# An antibody Fv against a winged helix DNA-binding protein

A phenylalanine sits near the end of a helix in this target, a winged helix DNA-binding protein from Cytophagales, with a tyrosine beside it and charged helical surfaces nearby. All structures here come from a model, and the effects on binding are predicted from them, not measured.

Target sequence: MITDKETELRGKISERMGKLSIFTINHVGHLMGKKANRELIRSGFKLQIEQLPILFTVYFSGTDLPSQQEIANLIQKDKSGIQRSIRTLERDGYLRIVADEIDRRKNLIQLTPAGKMVVEKIIEEAEKIDKQVTDQLSAEELHTFMTTLRKISSLLGE

Starting Fv: VH: EVQLVESGAEVKKPGSSVKVSCKASGYAFRFLDIHWVRQAPGQGLEWMGGIVIRRDAAYYAQKFQGRVTITADESTSTAYMELSSLRSEDTAVYYCARFPWWIFVNRGVWGQGTTVTVSS VL: QSALTQPASVSGSLGQSVTISCTGTSSDVGKLDLVSWYQQHPGKAPNLMIYENKRASGVSNRFSGSKSGNTASLTISGLQAEDEADYYCSSEAEPLQIVFGGGTKLTVL

Predicted starting complex, target first:
Amino acid sequence: MITDKETELRGKISERMGKLSIFTINHVGHLMGKKANRELIRSGFKLQIEQLPILFTVYFSGTDLPSQQEIANLIQKDKSGIQRSIRTLERDGYLRIVADEIDRRKNLIQLTPAGKMVVEKIIEEAEKIDKQVTDQLSAEELHTFMTTLRKISSLLGE
Amino acid sequence: EVQLVESGAEVKKPGSSVKVSCKASGYAFRFLDIHWVRQAPGQGLEWMGGIVIRRDAAYYAQKFQGRVTITADESTSTAYMELSSLRSEDTAVYYCARFPWWIFVNRGVWGQGTTVTVSS
Amino acid sequence: QSALTQPASVSGSLGQSVTISCTGTSSDVGKLDLVSWYQQHPGKAPNLMIYENKRASGVSNRFSGSKSGNTASLTISGLQAEDEADYYCSSEAEPLQIVFGGGTKLTVL
């Protein structure tokens, strides 16, 4: 049973947390992550949401295949964590490690046909979700929103 | 290798049109945003417009509104820029470029440039 | 006439640092919140150095971008001969309207 004093305290905490942009961004990100994870489970793919940045980085690199170190640098995660995720994705058939033709000590990361298909399916679902939200925004609102996110990103990144 | 390869040089008469192509390779084409930038001899860079390919949504610099048309053909992985009613001051090198768009892929790629000469 | 003003030229000695400025040309131009910098050697296409205030992938950490108010700056430390080039800033002056500065020729002495 919640007292009047506890209800007032919850209201004050919610107001303060809502005014801090980082908590609001994190909450929206959490809600989007839950939705994306539900779609991954429904799809039947053997994937964790934390593996998607690796797959997307390789996919959008095109034929300029990245190394494990380059992926770690781009995602801003430690190399050992990336190596473990790459091994899991290789075991599960979504990517493979290929030797660089010029520098055989350099291992490059390539999507398999199954990996490419999975990424494209996930992007298709993300576009549907994105359209549901962005269709409710005017062109100016969407532009301002995206510009603000890019400004925050630039202020926090190197 | 990721590349943007543009069509060859063109010589045009005033009042005519030019259509420059930009073929992309090494990318999933529908997810690119392609921009067009020109540079007159001895001059600086001038943005003309761009296209968000997956949305088939082109947008244009105010200076070129009504004279420039930017399109894309997914079946050939090629973007196009058409500039009409050419004048001598449209003599320039025309570049297509991909600006960074994925938050984990932060690099740009430029075509080699297409020289368009407008002379009587 | 660009909405972004750059000095026509700057110079610096090998091993030193130089800063190239990029300023909005009127108070009506929006803030320079997201600024990109391009390097162009003679006869070549431009090369992205800084994208929206962040160093592009594969670019040396000798290159850094900063901004204060209506002025953005590209700083090149430890100058090398190959840094001699034209440098352009770029920003979104109005919604969906990208603009380049007039360019700055860097001479390495």

Numbering runs sequentially along each chain and follows no antibody scheme. Binder residues carry VH or VL, and residues without a prefix belong to the target.

That phenylalanine is F60, and at the start VH F31 and VH W101 lie against it. VH R30 and VH R55 pair with E127 and D130, while VL faces H143, R150 and K151. Each variant is made from and compared with the parent, the best design up to that point.

## VH R30→Q and VL P95→S

With VH R30→Q and VL P95→S, the Fv is far less likely to bind, by the model. In the parent, VH R30 forms a salt bridge with E127, whereas VL P95 only grazes H143. The variant cannot be placed reliably on the target. Losing the charge is a plausible cause, though removing a proline may also loosen CDR-L3.

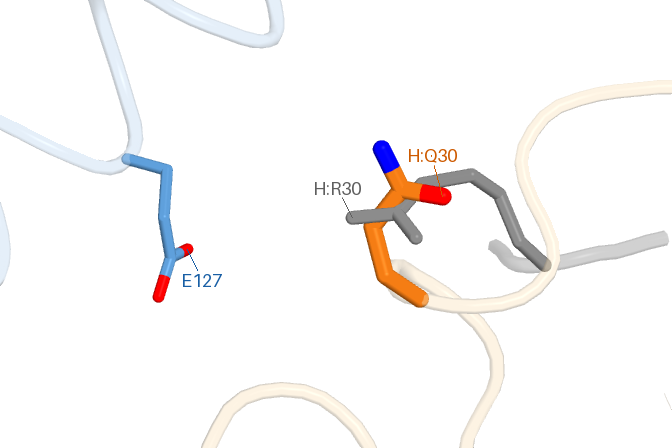
VH R30→Q beside E127, with the old side chain in gray, the new one in orange and the target in blue. Throughout, dashed lines are the polar contacts of just the one model drawn; the text goes by what most predictions agree on, which may be fewer bonds.

## VH F31→L and VL S57→H

Together, VH F31→L and VL S57→H are predicted to be helpful, and both carry forward. The leucine keeps F60 and I123 but gives up Y59. The histidine rests against E70, where serine had no lasting contact. Elsewhere, VH V105 meets F60 and VH N106 meets L74, while VL E52 loses its packing against R150. The added contacts may outweigh the losses, but the two replacements cannot be judged separately.

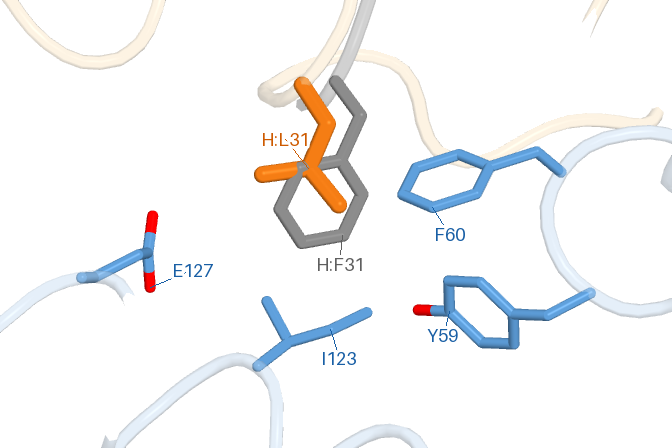
VH F31→L with target residues Y59, F60, I123 and E127.

## VL H57→G and VL E92→S

The model makes binding far less likely after VL H57→G and VL E92→S, so the parent stays. Glycine removes the side chain touching E70. VL E92 hydrogen-bonds to H143 and pairs with R150, a job for which serine is short and uncharged. No dependable pose emerges, and either loss could be responsible.

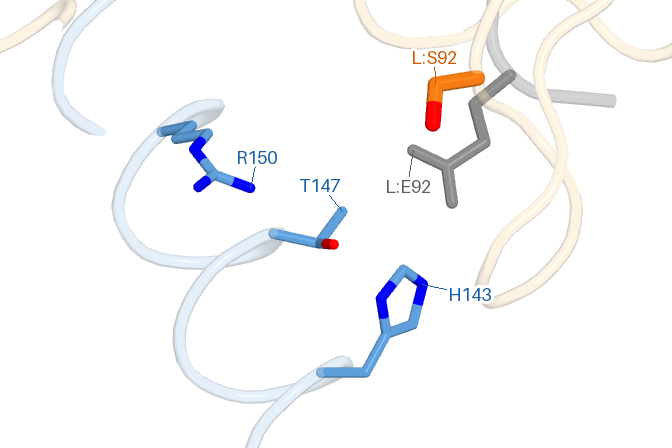
VL E92→S near target residues H143, T147 and R150.

## VH R30→Y and VL E92→H

VH R30→Y with VL E92→H is predicted to be very harmful. Each puts a ring in place of a salt-bridging side chain, one facing E127 and the other R150. Tyrosine and histidine can make hydrogen bonds, but neither supplies the original charge. That may explain the result, although the model finds no trustworthy arrangement to inspect.

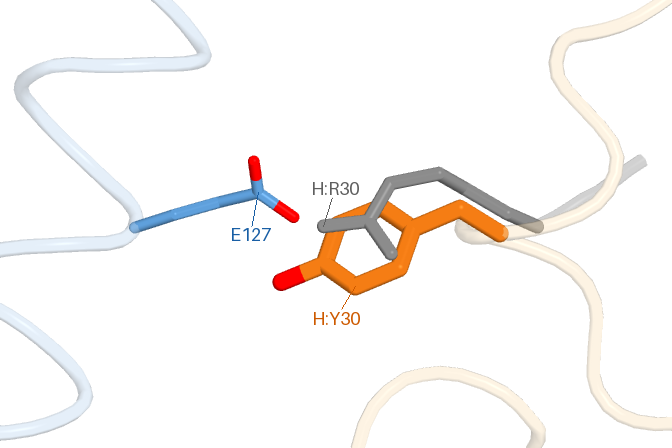
VH R30→Y near the target's E127, with the variant laid onto the parent's pose.

## VH R30→K and VL E52→Y

The variant carrying VH R30→K and VL E52→Y is less likely to bind, by the model, and is dropped. Lysine keeps the charge yet hardly reaches E127, suggesting that arginine's length and forked end matter. VL E52 had a salt bridge to R150 and a backbone hydrogen bond to S154; tyrosine simply lies against R150. VL H57 also trades packing for a hydrogen bond with E70. The lost ion pairs are the likeliest cost.

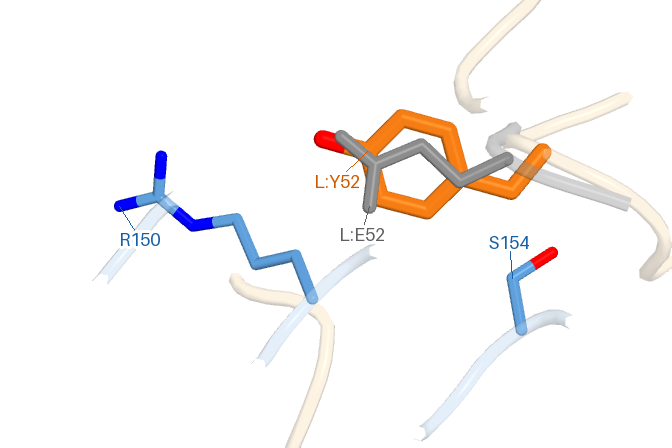
VL E52→Y with target residues R150 and S154.

## VH L31→F and VH L32→Y

VH L31→F and VH L32→Y are predicted to help, and this variant becomes the parent. The restored phenylalanine holds F60 and I123 and extends to E127. The tyrosine hydrogen-bonds to the backbone of F60, where VH L32 had no regular partner. Hydrogen bonds also appear from the VH G26 backbone to T63 and from VL H57 to E70. Tyrosine's reach and hydroxyl offer an attractive explanation, but the gain belongs to the pair.

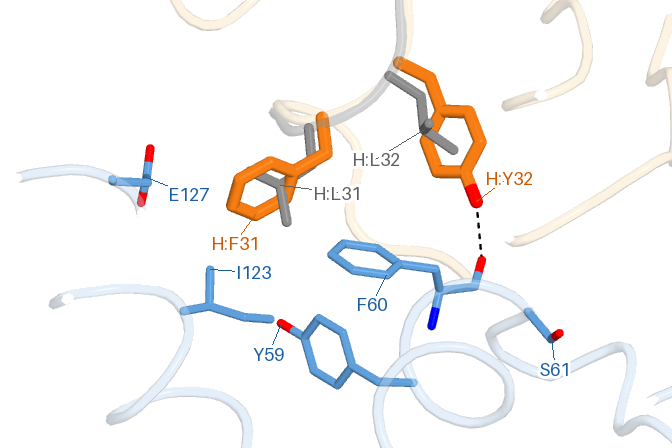
VH L31→F and VH L32→Y among target residues Y59, F60, S61, I123 and E127.

## VH W101→Y and VL H57→S

VH W101→Y plus VL H57→S is predicted to be harmless but no real improvement, so the parent is kept. Tyrosine covers F60 as tryptophan did, suggesting that either ring can serve. Serine only brushes E70, losing the histidine's hydrogen bond and packing, and VH R107 lets go of D64. The contacts do not explain why these losses cost so little.

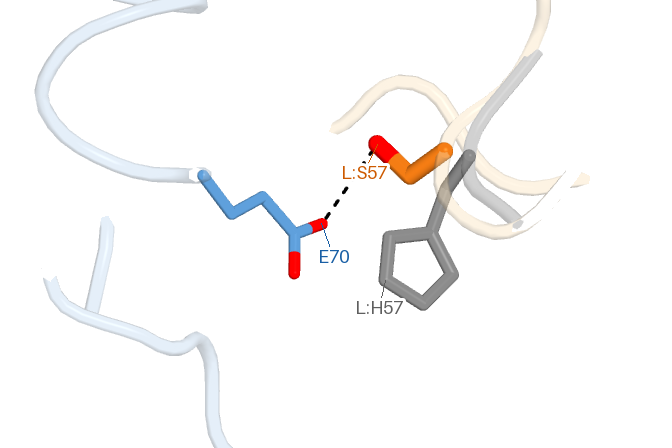
VL H57→S beside the target's E70.

## VH A28→R and VH R55→N

Predicted binding becomes far less likely with VH A28→R and VH R55→N. The small VH A28 sits against Y59, where arginine may be awkward to accommodate, and asparagine cannot reproduce the salt bridge from VH R55 to D130. The variant has no well-defined pose, so both explanations rest on the parent's contacts.

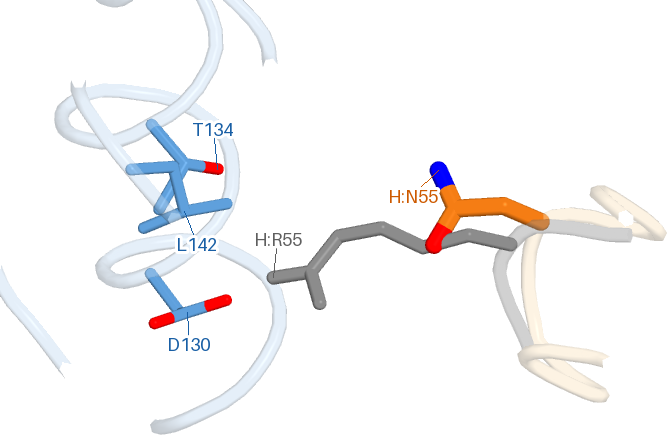
VH R55→N near target residues D130, T134 and L142, with the variant superimposed on the parent's pose.

## VH R54→S, VH V105→S and VL L34→V

Shrinking three side chains, through VH R54→S, VH V105→S and VL L34→V, is predicted to be very harmful. VH S54 loses the arginine's salt bridge to D130. VH S105 leaves F60 and merely skims L74, while VL V34 keeps R150 but not K151. Also gone are the VL D33 salt bridge to K151, the VL N53 hydrogen bond to S154 and VL H57 packing against E70. New contacts from VH R55 to L142 and VH W102 to L149 apparently cannot compensate.

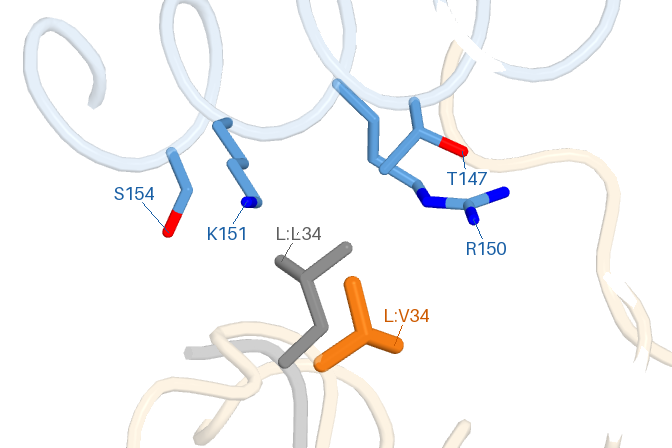
VL L34→V with target residues T147, R150, K151 and S154.

## VH A57→L, VH V105→I and VL L96→F

VH A57→L, VH V105→I and VL L96→F make the Fv more likely to bind, by the model, and all three enter the parent. VL F96 spreads across A139, E140 and H143, where leucine met only H143. VH I105 lies against T57 instead of F60, and VH L57 just reaches A139 from a previously idle position.

VH R55 gains L142 and VH W102 gains L149, while VH R107 exchanges a salt bridge with E70 for a hydrogen bond to the D64 backbone. Larger hydrophobic side chains probably fill the interface better, though no single one can take the credit.

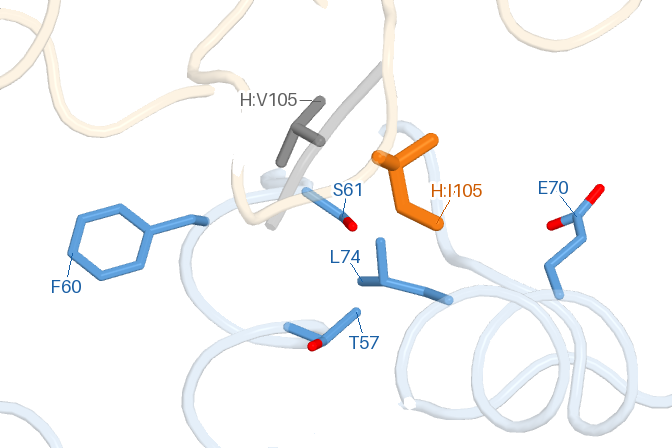
VH V105→I among target residues T57, F60, S61, E70 and L74.

## VH F31→L and VL F96→G

The combination of VH F31→L and VL F96→G is predicted to do considerable harm. Leucine retains F60 but loses I123 and E127, and glycine leaves only glancing contact with H143 and T147. VH Y59 and VL P95 move against H143, but VH R54 loses its salt bridge to E127. Since VH L31 appeared in an earlier favorable variant, the missing VL ring is the stronger suspect, though the background has changed.

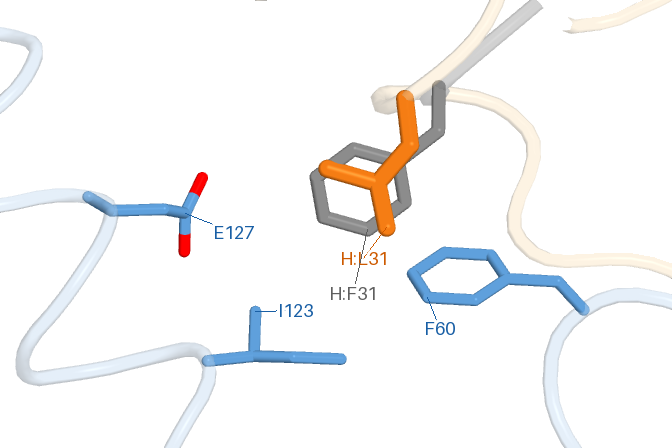
VH F31→L with target residues F60, I123 and E127.

## VH I105→P and VL D33→I

After VH I105→P and VL D33→I, the Fv is far less likely to bind in the model. Proline still touches T57 and adds L74, yet neighboring VH F104 loses T57, perhaps because proline constrains the loop. VL I33 stays against K151 without the aspartate's salt bridge. VL L34 also parts from K151, and VH R54 from E127. Mere contact seems a poor substitute for charge pairing here.

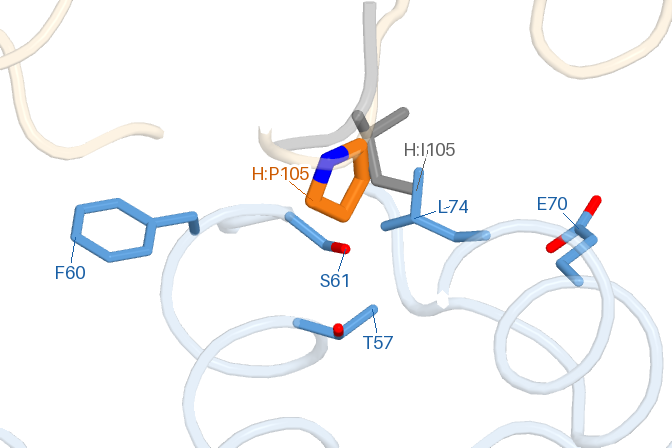
VH I105→P among target residues T57, F60, S61, E70 and L74.

## VH A28→F and VH R107→E

The prediction for VH A28→F with VH R107→E is strongly harmful. Phenylalanine extends from Y59 to F60 and I123, but glutamate abandons D64, where the arginine both packed and bonded to the backbone. The Fv shifts: VH E1 and VH V2 lose their backbone hydrogen bonds to the T63–D64 loop, and VH R55 reaches T134, L137 and A139. Repulsion from D64, extra bulk beside Y59, or both could drive the movement.

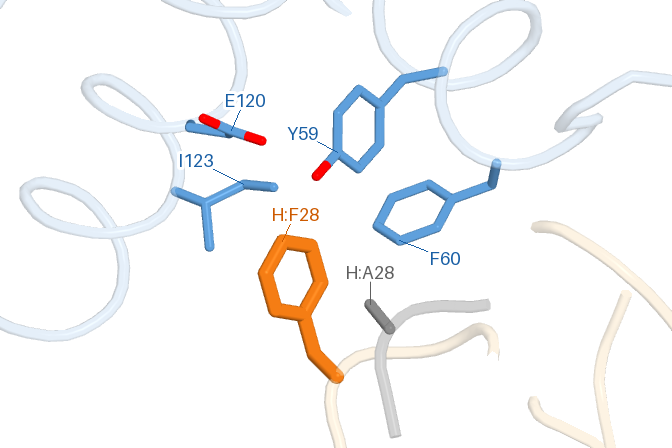
VH A28→F with target residues Y59, F60, E120 and I123.

## VH W101→L, VH W102→M and VL E52→Y

By the model, VH W101→L, VH W102→M and VL E52→Y leave the Fv less likely to bind, and the parent stands. Leucine scarcely meets F60, and methionine keeps R150 without the tryptophan's reach to L149 and S153. VL Y52 lies against R150 and makes a backbone hydrogen bond to S154, but R150 loses its salt bridges from both VL E52 and VL E92. Reduced aromatic surface and lost charge pairing may both contribute.

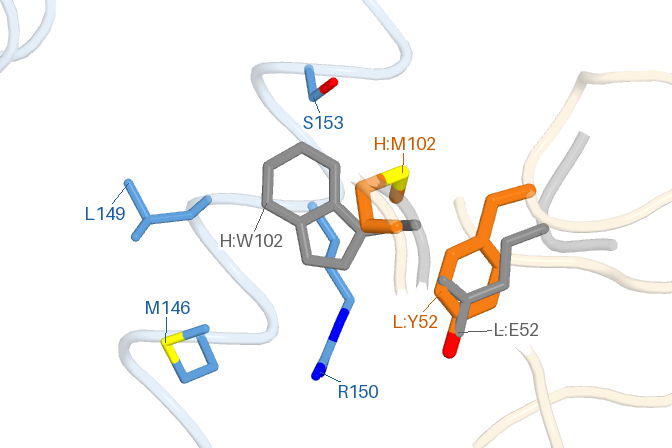
VH W102→M and VL E52→Y near target residues M146, L149, R150 and S153.

## The final design and what the target wants

The best design overall is the variant that introduces VH A57→L, VH V105→I and VL L96→F. It also carries VH L32→Y and VL S57→H, and is predicted to be far more likely to bind than the start.

Final Fv: VH: EVQLVESGAEVKKPGSSVKVSCKASGYAFRFYDIHWVRQAPGQGLEWMGGIVIRRDLAYYAQKFQGRVTITADESTSTAYMELSSLRSEDTAVYYCARFPWWIFINRGVWGQGTTVTVSS VL: QSALTQPASVSGSLGQSVTISCTGTSSDVGKLDLVSWYQQHPGKAPNLMIYENKRAHGVSNRFSGSKSGNTASLTISGLQAEDEADYYCSSEAEPFQIVFGGGTKLTVL

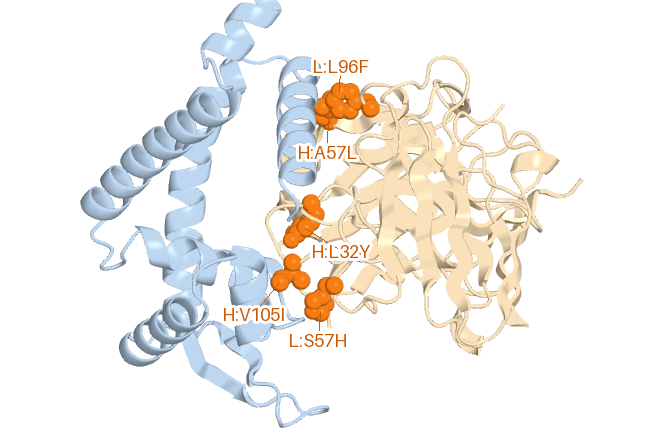
The whole final complex, with the target in pale blue, the binder in pale orange and side chains that differ from the start as orange spheres.

Because the replacements come in groups, preferences at single positions are inferences. The predictions favor a largely aromatic cover around F60 and T57: VH F31, VH Y32 with its bond to the target backbone, tryptophan or tyrosine at VH 101, VH F104 and hydrophobic VH I105. They also favor broad rings along the helix bearing H143 and R150, supplied by VL F96 and VH W102.

Around this packing, they favor complementary charge. VH R30 and VH R54 serve the acidic E127 and D130 patch, VH R107 faces D64, VL D33 pairs with K151, and VL E52 and VL E92 pair with R150. VL 57 appears more tolerant. The changes to avoid, by the model, are neutralizing or reversing those charges, swapping VH R30 for lysine, stripping the rings from VL F96 or the CDR-H3 tryptophans, and possibly enlarging VH A28 or putting serine or proline at VH 105.